The starting design was a 69-residue minibinder with three helices, set against an ASCH domain-containing protein from an unclassified Luteimonas. All structures and binding effects described here were model predictions, and experiments might show something different.

Target sequence: MIPTLEFDNPIFHPGRNTTIRRGDRWHPVPQVRLRLRDGSLSPPTALETALKKFSDLSQSDIAFEHDPKCRSLAGLLREMQRIYPGFDPGEDITVCHFNV

Starting binder sequence: MSRRRRRRRRRERRRRERRRARPSPDNLLYLLEQALEFARGGGSAEDRIAAAFYLRLAIYYGRALRAQQ

Co-folded model of the target and the binder:
Amino acid sequence: MIPTLEFDNPIFHPGRNTTIRRGDRWHPVPQVRLRLRDGSLSPPTALETALKKFSDLSQSDIAFEHDPKCRSLAGLLREMQRIYPGFDPGEDITVCHFNV
Amino acid sequence: MSRRRRRRRRRERRRRERRRARPSPDNLLYLLEQALEFARGGGSAEDRIAAAFYLRLAIYYGRALRAQQ
Repeated sequence: MIPTLEFDNPIFHPGRNTTIRRGDRWHPVPQVRLRLRDGSLSPPTALETALKKFSDLSQSDIAFEHDPKCRSLAGLLREMQRIYPGFDPGEDITVCHFNV
Repeated sequence: MSRRRRRRRRRERRRRERRRARPSPDNLLYLLEQALEFARGGGSAEDRIAAAFYLRLAIYYGRALRAQQ
């Protein structure tokens, strides 16, 4: 019913958090349950999404990335390429925002 | 505004941003307080789910805070 958004490293700061996901699967998804590495699930959590090319990302899009390594475009690209072998900056991605 | 003053303001802004980005004890306390508030909130299934969730977030956050050492 409500889809789950999984996090391998769920370090979330209070308030707005951002995660970048490959493709358009998460856009538009208005609510998720956040799934932590141990399987714990959040209550239903509103998700704000935007679909764009990775190459079109700005610093404001990622300022609240939950992973500090991903709060720079260079760091985010390295992490995307680690997670998704062959990831290309010209690909579609979904910017996902949520609050904790 | 001179180039030197502009560069200094940019450097200070980036320093503040990095400090905000790092795990901090105040943020850990907030997550723990949320878990406690939901645990006290009358015991509904949703309150218990939220309490457990925030407690787990605090655990992951605390590990990140320790790893900074």

The binder lay against the target's loops, mainly through helix 3. There, F53 and L57 covered a nonpolar patch that included target F12 and L36, while I49 rested on target P43, Y54 on target V100, and R56 formed a salt bridge with target D38. Farther along, binder Y60, Y61 and A64 lined the target stretch from P10 to H13. On helix 2, N27 and Y30 leaned on target P14, and on helix 1, A21 met target R71. Each trial mutated the best design so far, called the parent.

In trial 1, A21L was predicted to favor complex formation relative to the parent. The alanine had touched only target R71, with which it shared a backbone hydrogen bond. Leucine gave up that bond but stayed against R71 and also reached target H13 and F64. Its longer, branched side chain probably buried ring surfaces that a methyl group could not reach. A21L was carried forward.

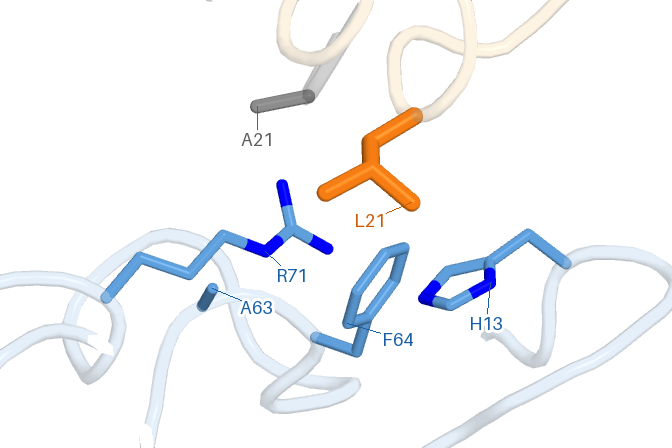
A21L beside target H13, A63, F64 and R71, with the old side chain in gray, the new one in orange and target residues in blue. Throughout, dashed lines are the polar contacts of just the one model drawn; the description keeps to bonds found in a majority of the models.

With R14A+Y54D, in trial 2, the modelled binder appeared to bind far less tightly. Binder R14, on helix 1, had made no lasting contact, whereas Y54 had lain against target V100. The variant could not be placed reliably on the target. Putting a short, charged side chain beside a valine was the likelier cause, although the two mutations were not separated. The parent was kept.

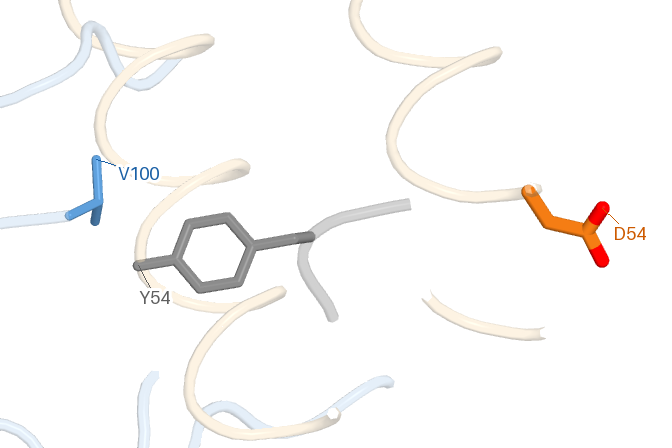
Y54D near target V100, with the variant overlaid on the parent's pose.

Trial 3 introduced L21D+Y54E, and predicted affinity fell far below the parent's. Binder L21 had nestled among target H13, F64 and R71, and Y54 had covered target V100, but the variant had no dependable binding mode. Carboxylates are costly to take out of water, and any attraction between D21 and target R71 apparently did not compensate. Either mutation could have been responsible, and neither was retained.

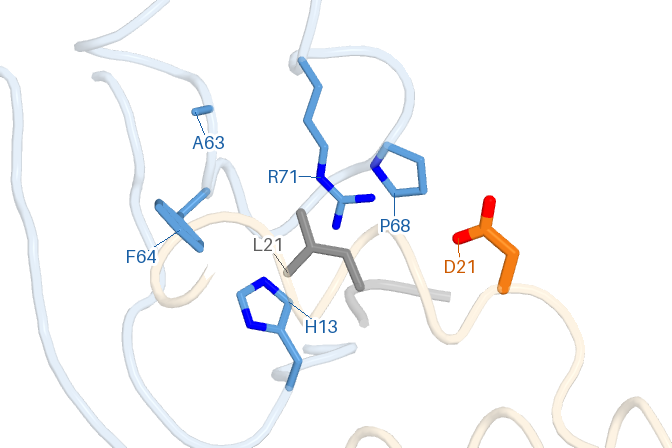
L21D, superimposed on the parent's pose, with target H13, A63, F64, P68 and R71.

When placed in the parent in trial 4, I49Q+L57E shifted predicted binding very unfavorably, and the pair was dropped. Binder I49 had only grazed the target around P43, but L57 had been seated against target F12, L36 and V100. No trustworthy complex emerged. A charge among three hydrophobic side chains seemed the more plausible culprit than a glutamine at the margin.

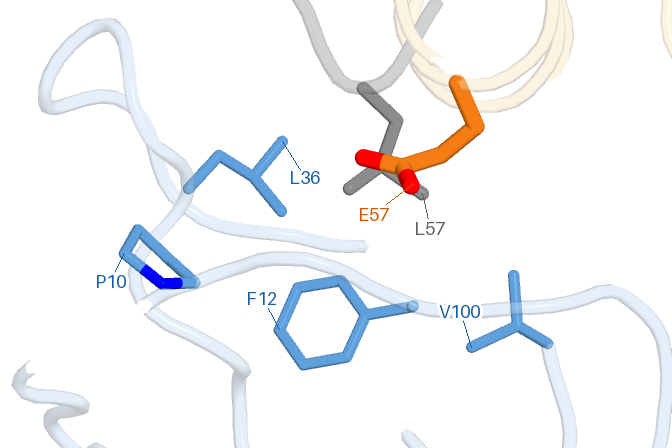
L57E with target P10, F12, L36 and V100.

With F53W+Y54F in place, in trial 5, computed binding was weaker than for the parent, which therefore stayed. Tryptophan preserved the phenylalanine's contacts with target F12, L34, L36, L41 and S42, added S40, and hydrogen-bonded to the backbone of L34. Binder F54 still touched target V100. Elsewhere, however, binder L31 left target P14, and binder E46 lost a salt bridge to target R33. The larger ring may have nudged the binder out of position, though the missing hydroxyl at 54 could also have mattered. Local gains need weighing against the whole interface.

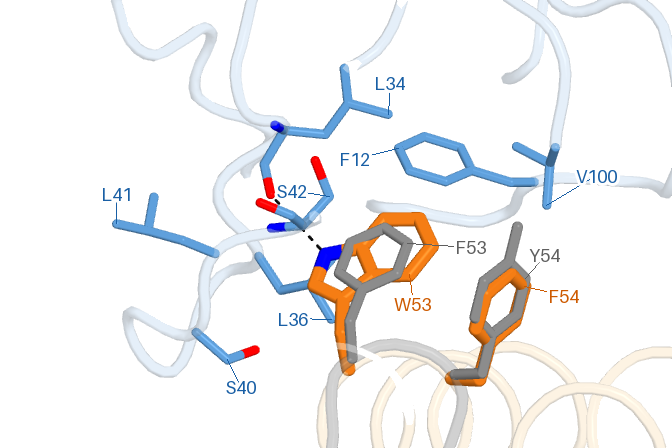
F53W+Y54F among target F12, L34, L36, S40, L41, S42 and V100.

The F38Y+Y61Q mutant of trial 6 was expected to bind more avidly than the parent. On helix 2, F38 had made no consistent contact, but Y38 reached target P43. On helix 3, Y61 had rested against target F12, and Q61 instead hydrogen-bonded to that residue's backbone, a natural role for a flexible amide beside a loop.

The surroundings adjusted too. Binder Y30 gained packing and a backbone hydrogen bond at target V100, and I49 met target L41, while binder L31, Y54 and Y60 lost contact with target P14, V100 and L36, respectively. The benefit could not be assigned to one mutation, and both entered the parent.

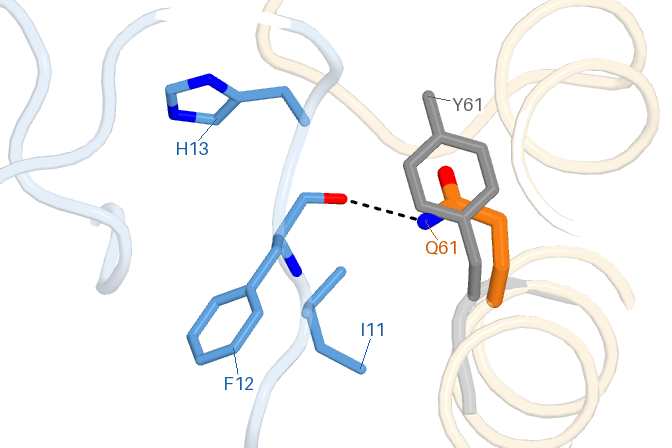
Y61Q alongside target I11, F12 and H13.

In trial 7, L31N+A64R seemed to disfavor the modelled complex strongly and was discarded. Binder L31 had just brushed target V100, and A64 had sat against target I11. The variant found no convincing placement. Arginine may have been too bulky for a spot occupied by a methyl group, and asparagine, a poor helix former, may have unsettled helix 2.

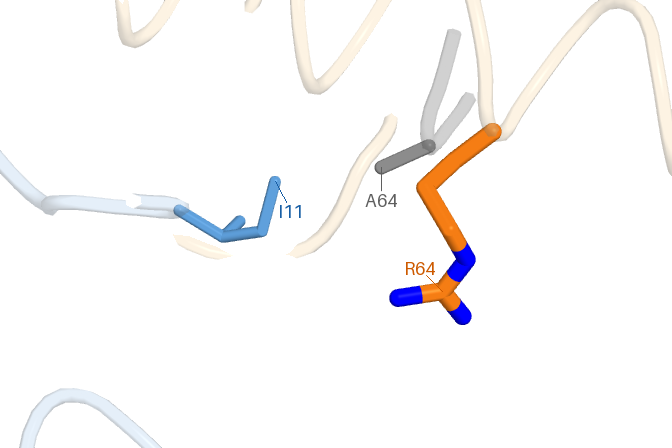
A64R near target I11, with the variant laid over the parent's pose.

With F53Y+A64S, in trial 8, the binder was predicted to bind much less tightly, so the parent stood. Binder F53 had fitted against target L34, L36, S40, L41 and S42, and A64 against target I11. Although each mutation added only a hydroxyl, the variant's position on the target became uncertain. A hydroxyl buried without a hydrogen-bonding partner can be expensive, but this trial alone could not say which one mattered.

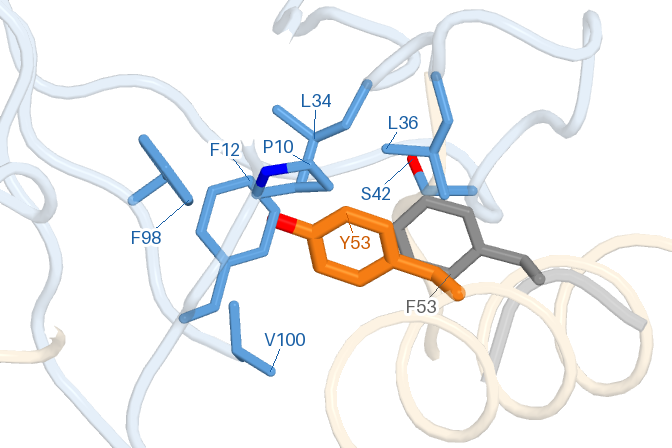
F53Y, overlaid on the parent's pose, with target P10, F12, L34, L36, S42, F98 and V100.

Trial 9 made R56K+A64S, and predicted affinity roughly matched the parent's. Like the arginine, binder K56 lay against target L36 and formed a salt bridge with D38, though it no longer packed against the aspartate. Binder S64 only skimmed target I11. Either long, positive side chain apparently served at 56. Because A64S was tolerated here, F53Y became the likely cause of the loss in trial 8. The parent was unchanged.

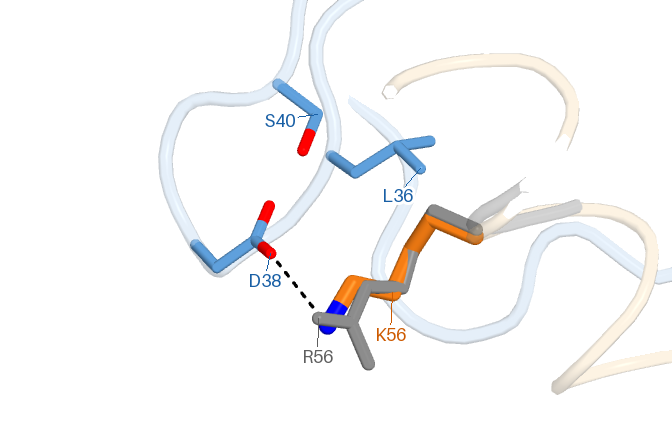
R56K beside target L36, D38 and S40.

Introduced into the parent in trial 10, F53Y+R56H moved computed binding sharply in the unfavorable direction and was not kept. With no reliable pose, neither the packing of binder F53 around target L36 nor the salt bridge from R56 to target D38 could be confirmed. Histidine is shorter than arginine and mostly uncharged, so it was probably a poor partner for the aspartate. F53Y was already suspect, however, and might have explained the result alone.

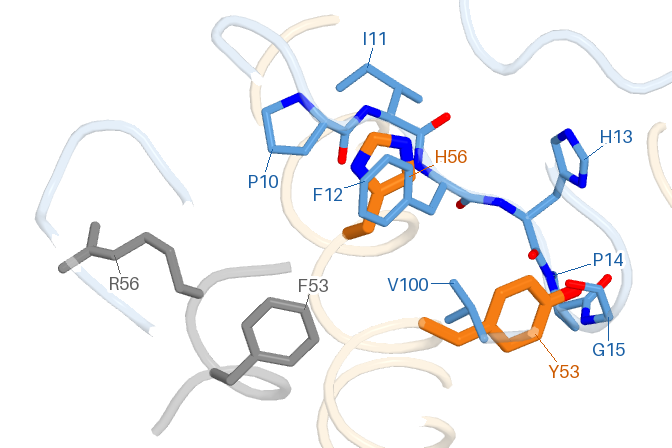
F53Y+R56H, superimposed on the parent's pose, with target P10 through G15 and V100.

With L21S+P23S in place, in trial 11, predicted binding was far weaker than for the parent. Binder S21 lost the leucine's hold on target H13, F64 and R71 and merely brushed P14. In the binder's adjoining loop, S23 lost the proline's faint contact with target I11. Binder Y38 and Y60 also parted from target P43 and I11, and Q61 lost its backbone hydrogen bond. The smaller side chain at 21 and a looser loop may both have contributed, and neither mutation went forward.

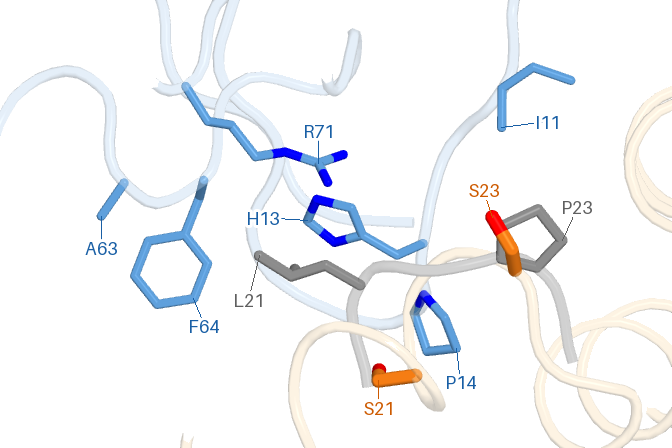
L21S+P23S with target I11, H13, P14, A63, F64 and R71.

The R22E mutant of trial 12 was expected to bind about as well as the parent and did not replace it. Neither arginine nor glutamate at this binder loop position made a persistent target contact. That probably explained why even a charge reversal, right next to L21, mattered so little.

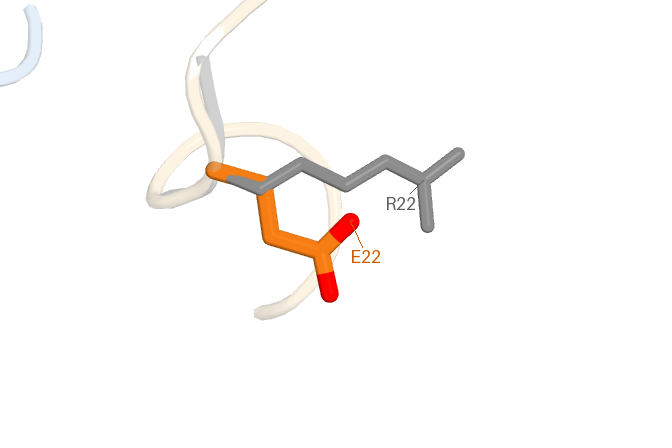
R22E, with no target residue close enough to be drawn.

In trial 13, L21H+F53R was predicted to disfavor complex formation heavily, and the parent remained. The mutations removed the leucine beside target H13, F64 and R71 and the phenylalanine beside target L34, L36 and L41, leaving no credible docked arrangement. Arginine would have brought a charge into a nonpolar patch, while histidine was more polar than the leucine it replaced. Their separate costs were unknown.

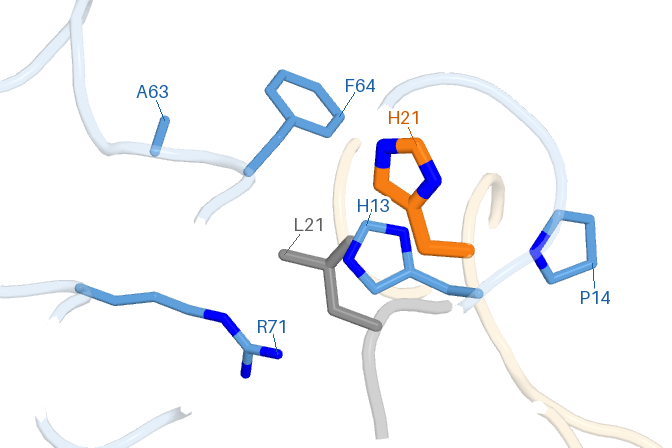
L21H, laid over the parent's pose, with target H13, P14, A63, F64 and R71.

With R56Y+L57F, in trial 14, the modelled binder appeared to hold the target far less tightly, and both mutations were set aside. Binder R56 had paired with target D38, and L57 had fitted against target P10, F12 and L36. The variant did not settle into a reliable pose. Tyrosine could not supply the salt bridge, and phenylalanine, although hydrophobic, may have been the wrong shape for the leucine's space.

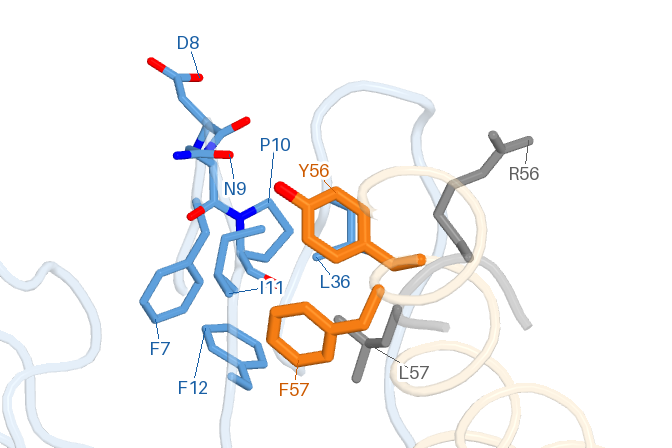
R56Y+L57F, overlaid on the parent's pose, with target F7 through F12 and L36.

Trial 15 brought in L31F+Y60Q, and predicted affinity rose above the parent's. Where binder L31 had scarcely reached target V100, F31 packed against H13, P14 and V100, suggesting that there had been room for a ring. Binder Y60 had lain on target P10 and I11, and Q60 kept the I11 contact while hydrogen-bonding to the backbone of P10.

Binder R20 also gained contact with target P14, and I49 and F53 with target P43. In exchange, binder Y30, Y38 and I49 stopped packing against target V100, P43 and L41, respectively. The two mutations shared the credit and were carried forward together.

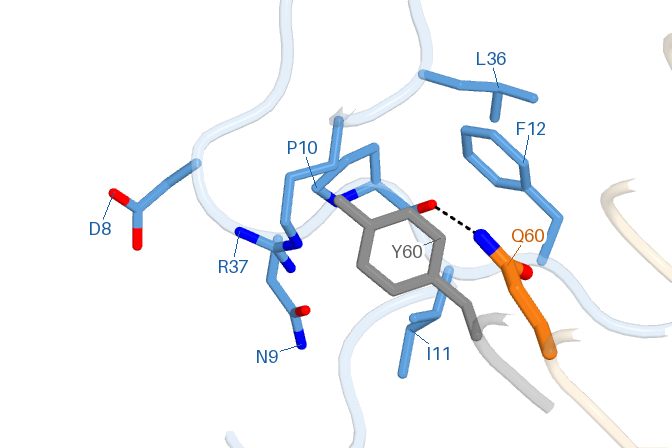
Y60Q with target D8, N9, P10, I11, F12, L36 and R37.

When placed in this parent in trial 16, E46K+F53Q shifted predicted binding very unfavorably and was rejected. Binder E46 had formed a salt bridge with target R33, and F53 had covered target L36, S42, P43 and V100. The variant could not be positioned with confidence. Lysine would have set like charges together, and glutamine would have removed a broad nonpolar surface, so either could have caused the loss.

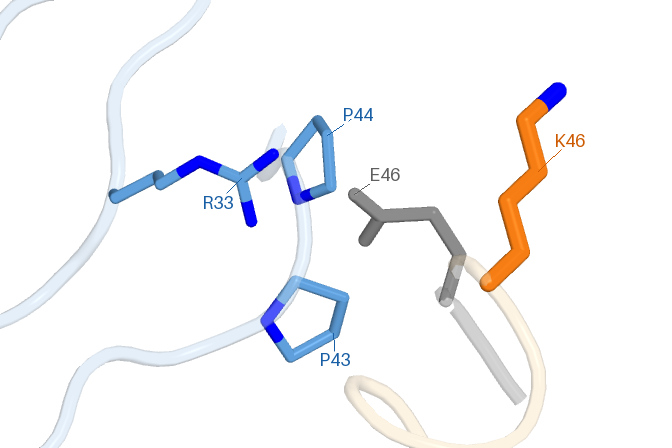
E46K, superimposed on the parent's pose, with target R33, P43 and P44.

The best design overall came from trial 15 and carried A21L+L31F+F38Y+Y60Q+Y61Q. It was predicted to bind far better than the starting design, with a confidently modelled interface.

Final binder sequence: MSRRRRRRRRRERRRRERRRLRPSPDNLLYFLEQALEYARGGGSAEDRIAAAFYLRLAIQQGRALRAQQ

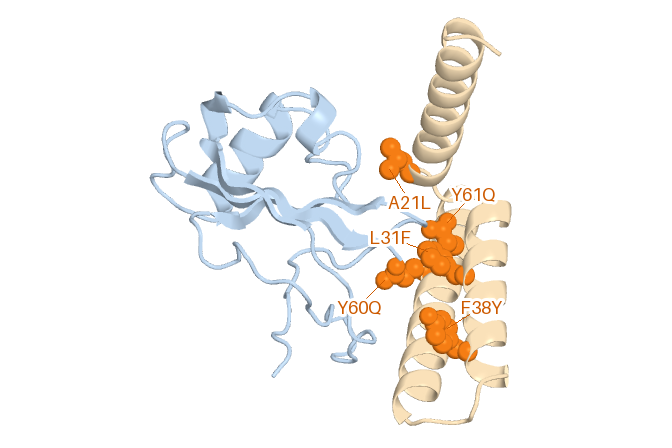
The whole final complex, with the target in pale blue, the binder in pale orange and side chains that differ from the start as orange spheres.

Taken together, the predictions favored a well-fitted hydrophobic center on binder helix 3, with phenylalanine at 53 and leucine at 57 against target F12, L36, P43 and V100, and tyrosine at 54 beside V100. They also favored leucine at binder position 21, against target H13, F64 and R71, the only gain traced to a single mutation. Aromatic rings at binder positions 30 and 31 covered target P14.

Around that center, the favored designs had arginine or lysine at binder position 56 for target D38, glutamate at 46 for target R33, and a small residue at 64 beside target I11. Glutamines at 60 and 61 accompanied predicted gains and could hydrogen-bond to the target's loop backbone, although only the bond from Q60 appeared in the final interface.

The predictions argued against charged or polar replacements at binder positions 21, 53, 54 and 57, including even tyrosine at 53. They also discouraged larger side chains at 53, 57 and 64, and the loss of either salt bridge. These warnings all came from paired mutations, so they were less certain for any one position than for the interface as a whole.